Nanobody variants against an Oleiphilus nucleotidyltransferase domain protein

A site that mixes greasy side chains, charges and exposed backbone poses a chemical problem: a binder must cover the nonpolar surface while compensating each polar group it takes away from water. The target here, a polymerase beta nucleotidyltransferase domain-containing protein from an unclassified Oleiphilus, presents such a site to a 123-residue nanobody. All structures and binding effects below are computed, and experiments would be needed to confirm them.

Target sequence: MENSELVSLIKQHLPSVKLIYLFGSRATNEARPSSDWDIAVMAEKKIPVSTLWELKELLANTCCAEVDLIDLLQSTTVLNVQIIERGQLLYDACDAAMSFETRVLSMYGRLQEGREDIMTDFVAQLKGMKHG

Starting nanobody: EVQLLESGGGEVQPGGSLRLSCAASGFTFSTSIMSWYRQAPGKQREWVSTITSDGATGYAESVKGRFTISRDNAKNTLYLQMSSLRAEDTAVYYCAKARNDTLSTNPRYYDYWGQGTLVTVKP

Predicted starting complex, target first:
């Protein structure tokens, strides 16, 4: 499935979508034909659970592969940072990506860790990250 | 440590009802995203239903209108009320906790799973 077809299907089923990212192995060209499609979306508001699974099933039928679909508004800061840094932005309505990415990176607080290269255990850092 | 223990499975006639329970411990249940999955013999695990921390629910098309997911945060328990059961519902049913409270459609983002409870619907 081409990325443009993916975007078109998502926009058709979820007209309020503002952001679409591809992440995981297909974003890094490490995918096999059987690899999952890892897709993250953001709409104006939290996406209803059944809507998210309905869209996932539609995409999986078209891709003939497993699809993971994540709502960026119902995801963690740690995962969202990974999507921003390692993923591929496929769709961005009205500059929503800049605002979203700025907020996510600010929340992550990673700005002070860059010189020693990144600490590799993001899960432990998430529990330790606090303002102050 | 996180523990999930399903119960309430059993044998039932077509058209019957069962209520599954999943007792949870070792994490803050009230903020969690919880799902039910099932696995029939020789098949892959299949999503059944999800409930978010704020009570939003979703269902697989095959169970919509027949199954109801609910949670009791005071008792740290997840439920699945199953009605109008069919032979195709025969499976081991698992409760699962989403990693880091992320709403994801991929089972690999569910890091903790119970051991399952068997539901058998007689043909």
């Amino acid at each position: 499935m081409e990325n443009s077809e993916l975007v078109s299907l998502i926009k058709q089923h979820l007209p309020s979508v503002k952001l679409i990212y591809l992440f995981g192995s297909r974003a890094t060209n490490e995918a096999r034909p059987s690899s999952d499609w890892d897709i993250a979306v953001m709409a104006e508001k939290k996406i209803p659970v059944s809507t998210l699974w309905e869209l996932k099933e539609l995409l999986a039928n078209t891709c003939c592969a497993e699809v993971d679909l994540i709502d960026l508004l119902q995801s963690t800061t740690v995962l969202n940072v990974q999507i921003i840094e390692r993923g591929q932005l496929l769709y961005d309505a009205c500059d929503a990506a800049m605002s979203f990415e700025t907020r996510v990176l600010s929340m992550y607080g990673r700005l002070q860790e860059g010189r020693e290269d990144i600490m590799t255990d993001f899960v432990a850092q998430l529990k330790g990250m606090k303002h102050g | 440590e996180v523990q999930l223990l399903e119960s309430g499975g059993g044998e039932v006639q077509p058209g019957g009802s069962l209520r599954l329970s999943c007792a949870a411990s070792g994490f803050t249940f009230s903020t969690s995203i919880m799902s039910w999955y099932r696995q029939a013999p020789g098949k892959q695990r299949e999503w059944v239903s999800t409930i978010t921390s704020d009570g939003a629910t979703g269902y697989a098309e095959s169970v919509k209108g027949r199954f109801t997911i609910s949670r009791d945060n005071a008792k740290n328990t997840l439920y699945l009320q199953m009605s109008s059961l069919r032979a195709e519902d025969t499976a081991v049913y698992y409760c699962a906790k989403a990693r880091n409270d992320t709403l994801s459609t991929n089972p690999r983002y569910y890091d903790y799973w119970g051991q399952g409870t068997l539901v058998t619907v007689k043909p």

Numbering runs sequentially along each chain, with no antibody scheme. The starting design, our first lead, makes contact mostly through CDR3, which reaches from the target's helical Val49, Leu52 and Trp53 to its acidic Asp38 and Asp68.

Trial 1 combines G58L in CDR2 with R108Y in CDR3. Per the model, binding moves sharply downward relative to the start. Binder Gly58 had grazed target Val49 and Ser50, and binder Arg108 had formed a salt bridge with target Asp38. The variant cannot be placed reliably, and added bulk, lost charge or both could be responsible.

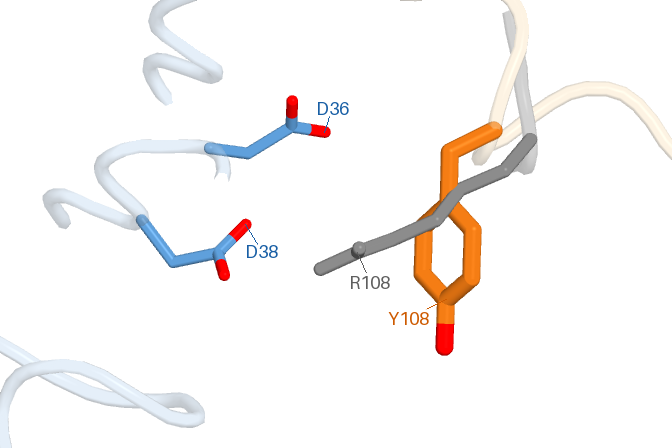
R108Y laid onto the earlier pose, with the old side chain gray, the new one orange, and target Asp36 and Asp38 blue. Dashes in these pictures mark polar contacts in a single prediction; a bond that most other predictions lack is treated as absent in the text.

Trial 2 makes N100G in CDR3. Predicted target engagement is greatly improved. Binder Asn100 had rested against Thr76 in a target loop, whereas glycine holds no steady contact. Elsewhere, binder Asp54 gains a salt bridge with target Lys46. Glycine may let CDR3 settle more comfortably. This variant becomes the current lead.

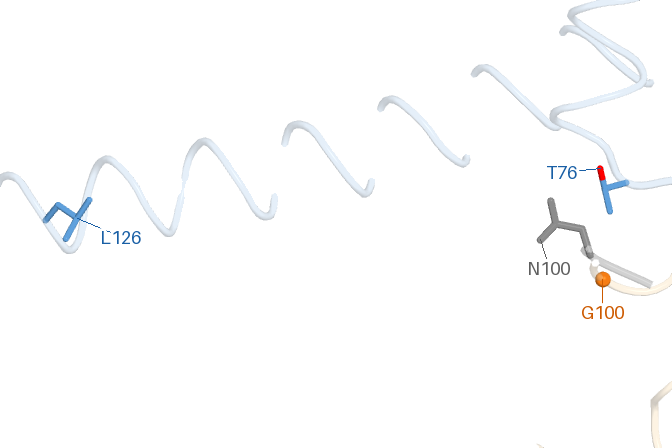
N100G with target Thr76 and Leu126.

Trial 3 tests S104L in CDR3. This form is predicted to grip the target far less tightly. Binder Ser104 had hydrogen-bonded to the backbone of Leu69 in a target strand. A leucine side chain cannot make that bond, but with no dependable pose the cause stays uncertain. Serine is kept.

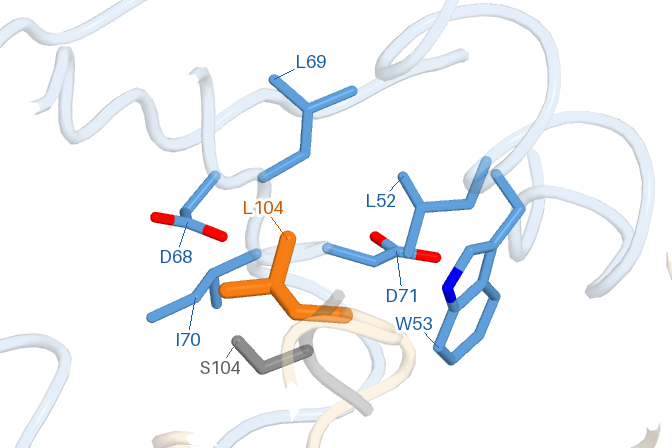
S104L laid onto the earlier pose, with target Asp68, Leu69 and Ile70.

Trial 4 pairs N106K with Y110L, both in CDR3. Our model estimates that they greatly diminish binding. Binder Asn106 had leaned on target Asp68, and binder Tyr110 had brushed target Trp53. Lysine might seem suited to an acidic neighbor, yet no trustworthy pose emerges. Neither edit can be blamed alone, and both are dropped.

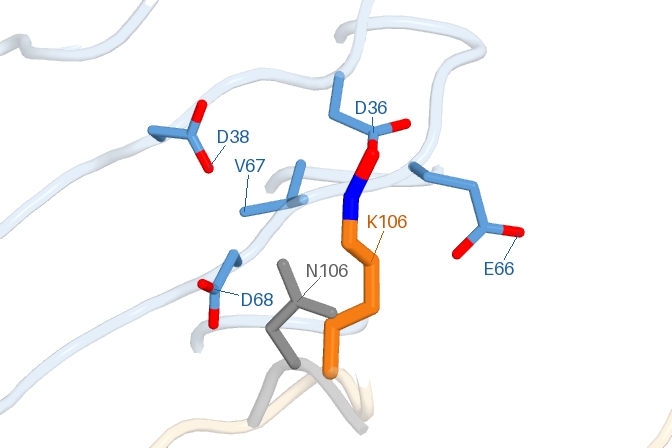
N106K with target Asp36, Asp38 and Asp68.

Trial 5 introduces S104Y. Computed binding falls far below that of the current lead. Serine's hydrogen bond to the target Leu69 backbone gives way to an unresolved pose. The loop, in this particular sequence, may have trouble accommodating a large side chain. The lead is unchanged.

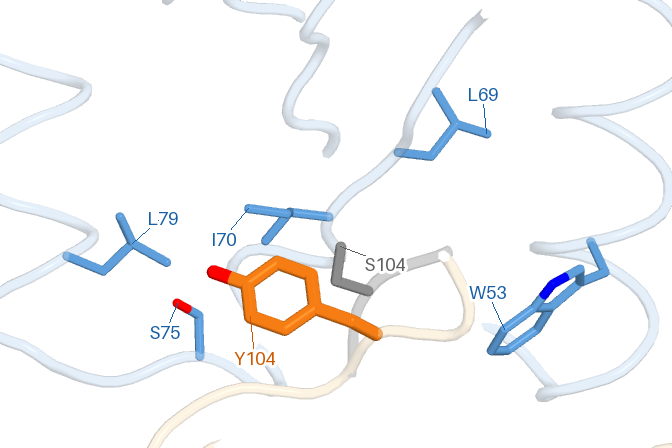
S104Y laid onto the earlier pose, with target Leu69, Ile70 and Leu79.

Trial 6 tries G58V. The modelled effect on engagement is a large reduction. Binder Gly58 had sat just within reach of target Val49 and Ser50, and the valine variant finds no convincing placement. A branched side chain probably crowds this target helix, so glycine stays.

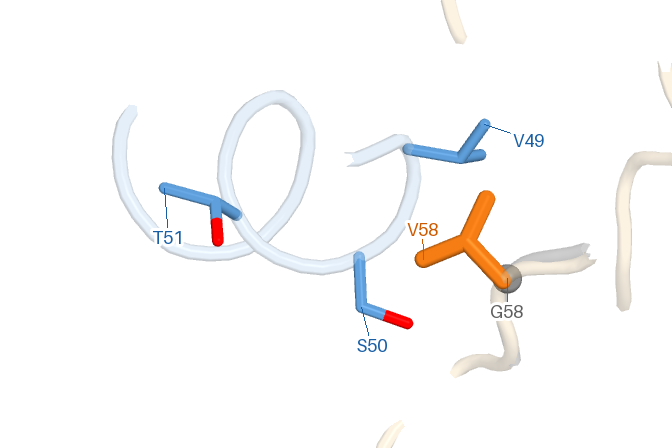
G58V laid onto the earlier pose, with target Val49, Ser50 and Thr51.

Trial 7 joins G58L with T105F in CDR3. This form is expected to hold the target much more loosely. Binder Thr105 had nestled against target Leu52, Trp53 and Lys56, with both its backbone and its hydroxyl bonded to the target Leu69 backbone. Phenylalanine is larger and lacks the hydroxyl, but the pose is uncertain and replacing binder Gly58 could itself explain the loss. Neither edit is kept.

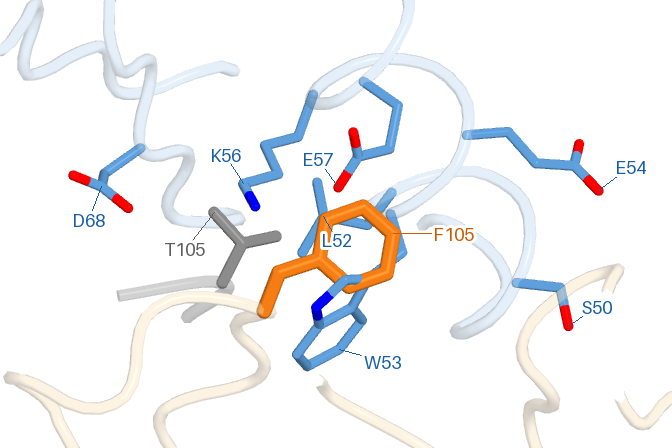
T105F laid onto the earlier pose, with target Leu52, Trp53 and Lys56.

Trial 8 combines T102I and N106S in CDR3. Our model estimates that the pair boosts binding. Binder Thr102 had only skimmed the target, whereas isoleucine presses against target Thr76 and Leu79. Binder Ser106 keeps asparagine's contact with target Asp68 and adds a hydrogen bond to it, while binder Arg108 gains a salt bridge to the same aspartate. Nonpolar packing and polar pairing may both contribute. Both edits join N100G in the current lead.

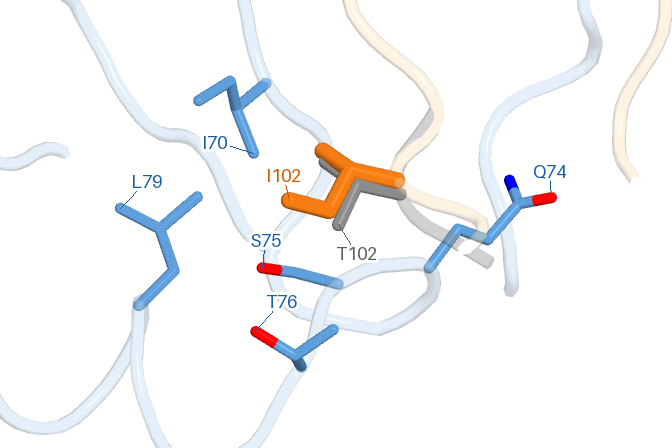
T102I with target Ile70, Thr76 and Leu79.

Trial 9 makes S32A in CDR1. Per the model, binding stays about level with the current lead. Neither serine nor alanine has a lasting contact with the target, so the hydroxyl appears to matter little. The edit is not carried forward.

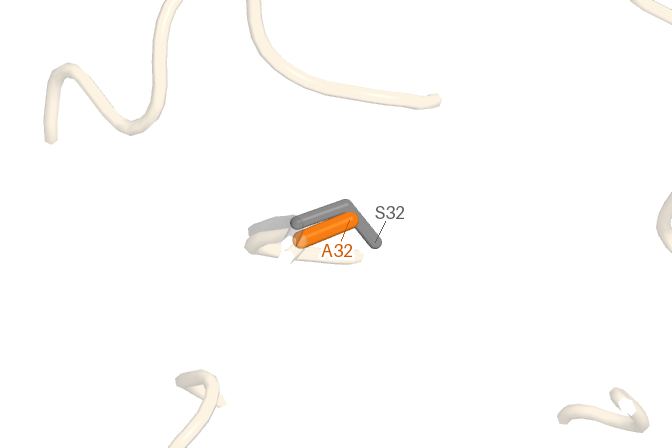
S32A, with no target residue close enough to draw.

Trial 10 tests I102N. Predicted engagement is strongly reduced. Asparagine still lies against target Thr76 and Leu79, reaches target Ser75, and adds hydrogen bonds to the Thr76 side chain and backbone. However, binder Ser104 loses its bond to target Leu69. The new bonds may not repay the cost of taking an amide out of water beside a leucine. Isoleucine remains.

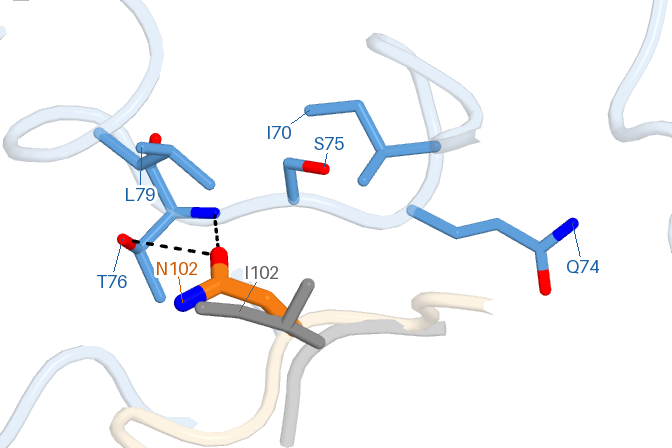
I102N with target Ser75, Thr76 and Leu79.

Trial 11 applies G58L alone. This form is predicted to grip far less tightly. Glycine's light contact with target Val49 and Ser50 gives way to no reliable pose. Leucine here is thus enough for a large loss in this lead and, like valine, suggests there is little room beside the helix. The lead stands.

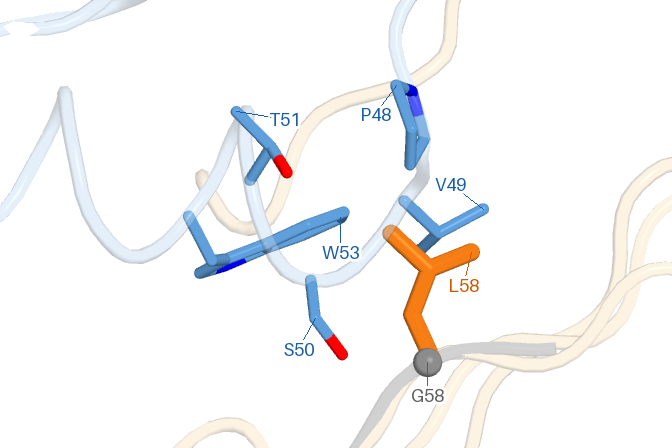
G58L laid onto the earlier pose, with target Val49, Ser50 and Trp53.

Trial 12 introduces T50I in CDR2. Our model estimates a steep drop in binding. Binder Thr50 had rested on target Val49, while isoleucine meets target Trp53 instead. The salt bridge from binder Lys64 to target Glu54 disappears, as does the hydrogen bond from the binder's Tyr59 backbone to target Ser50. Binder Glu61 no longer sits near the like-charged target Glu54, but that relief apparently cannot offset the rearrangement. Threonine is retained.

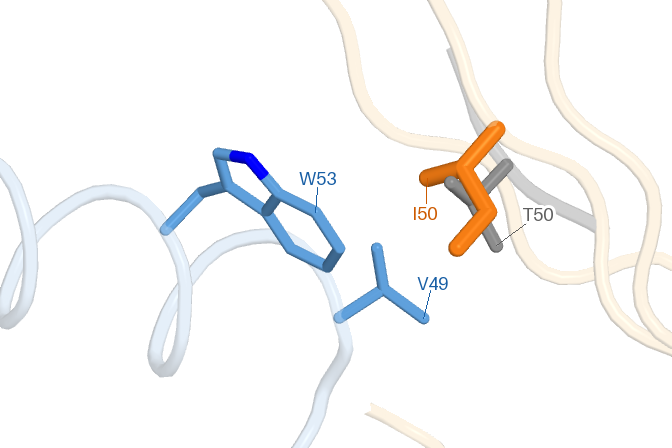
T50I with target Val49 and Trp53.

Trial 13 makes A56S in CDR2. Computed binding moves upward relative to the current lead. Binder Ala56 had scarcely reached target Val49, and serine now hydrogen-bonds to that residue's backbone. The bond from binder Tyr59 to target Ser50 is lost, along with the close approach of binder Glu61 to target Glu54. A small hydroxyl plausibly suits this exposed backbone. The edit enters the current lead.

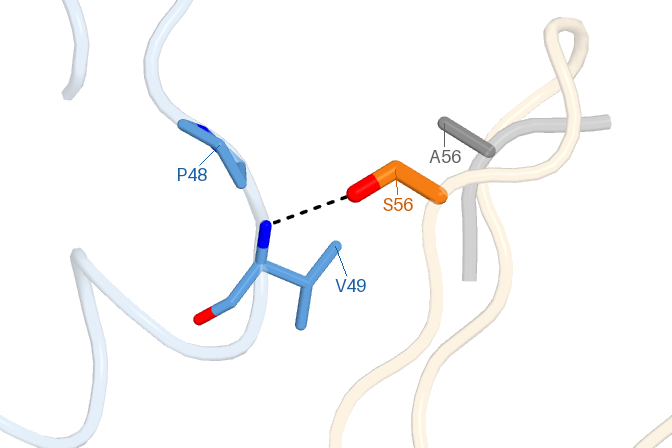
A56S with target Pro48 and Val49.

Trial 14 tries L103N in CDR3. Modelled engagement is greatly reduced. Binder Leu103 had fitted against target Val49, Leu52 and Gln74. Asparagine keeps the backbone bonds with target Asp71 and Gln74 and adds a bond to the target Ile47 backbone, but gives up packing against Val49 and Leu52. That nonpolar contact seems worth more than the extra bond, and leucine stays.

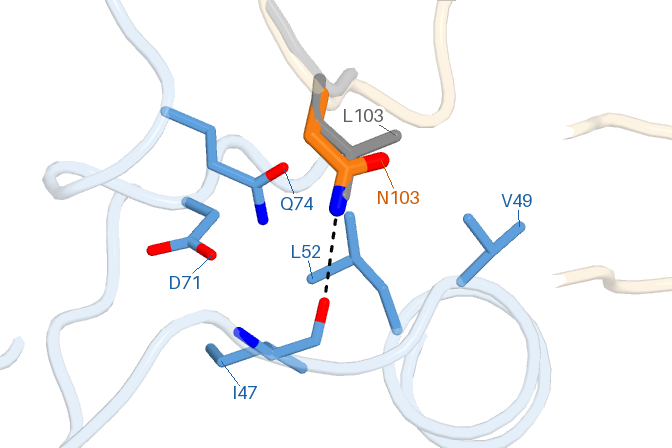
L103N with target Ile47, Val49, Leu52 and Gln74.

Trial 15 applies S104Y to a lead that now includes T102I, N106S and A56S. This form is predicted to grip about as tightly as that lead. Tyrosine trades serine's bond to target Leu69 for packing against target Asp68, Ile70 and Leu79. Binder Ser56, Leu103 and Thr105 lose bonds to the target backbone, and binder Glu61 again nears target Glu54. Meanwhile, binder Thr50 reaches target Trp53, and binder Tyr59 regains its bond to target Ser50. These changes appear to cancel, and the contrast with trial 5 suggests that tolerance for tyrosine depends on the surrounding sequence. The lead keeps serine.

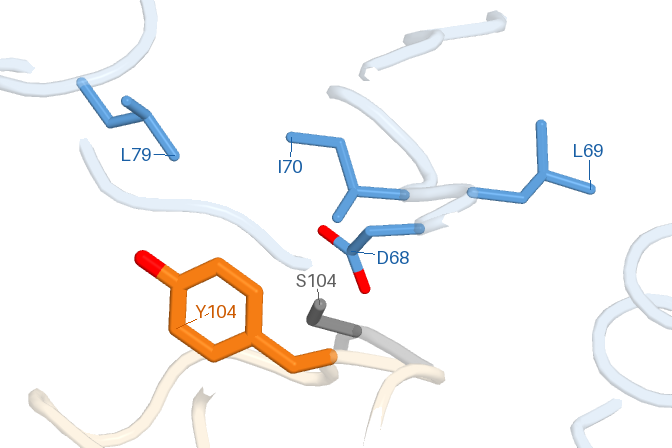
S104Y with target Asp68, Leu69, Ile70 and Leu79.

Trial 16 makes G100N, restoring the starting residue. Our model estimates that it diminishes binding. Both glycine and asparagine only graze target Thr76, so the contacts do not explain the difference. The direction agrees with trial 2, and glycine remains.

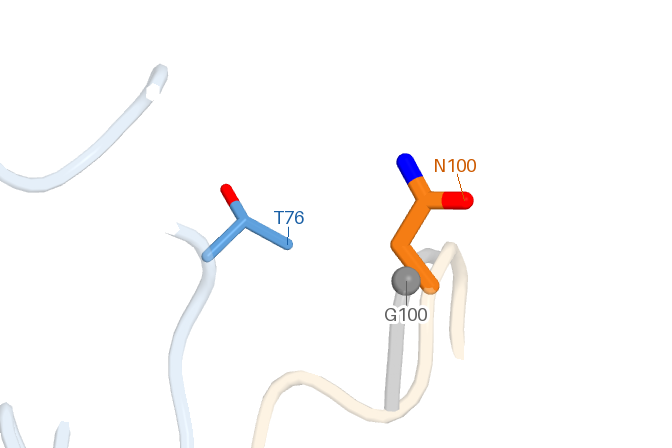
G100N with target Thr76.

The best design overall comes from trial 13. It carries A56S, N100G, T102I and N106S, has a confidently modelled interface, and is predicted to bind far better than the start.

Final nanobody: EVQLLESGGGEVQPGGSLRLSCAASGFTFSTSIMSWYRQAPGKQREWVSTITSDGSTGYAESVKGRFTISRDNAKNTLYLQMSSLRAEDTAVYYCAKARGDILSTSPRYYDYWGQGTLVTVKP

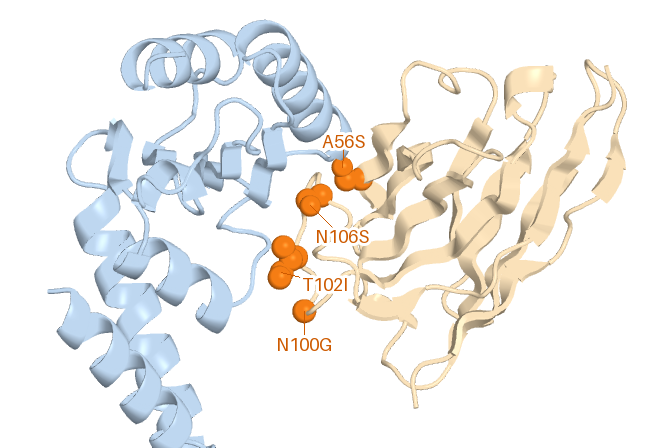
The final complex, with the target pale blue, the binder pale orange and side chains that differ from the start as orange spheres.

The predictions favor a binder whose CDR3 combines nonpolar packing with hydrogen bonds to the target backbone. Binder Ile102 covers target Thr76 and Leu79, binder Leu103 covers target Val49 and Leu52, and binder Tyr109 lies on target Ile70 and Leu79. The small hydroxyl residues Ser104 and Thr105 of the binder engage the target Leu69 backbone. At the acidic patch, binder Ser106 sits against target Asp68 while binder Arg108 bridges target Asp38 and Asp68, though binder positions 105, 106 and 108 were never edited alone. Along the target helix, the binder's framework Trp47 meets target Trp53, and its Thr50 and Ser56 meet target Val49.

Within the binder, the predictions also favor glycine at 58 and 100. They argue against isoleucine at 50, and against asparagine at 102 or 103 even when it adds hydrogen bonds. A bulky residue at 104 is at best neutral, and only in a sequence that accommodates it.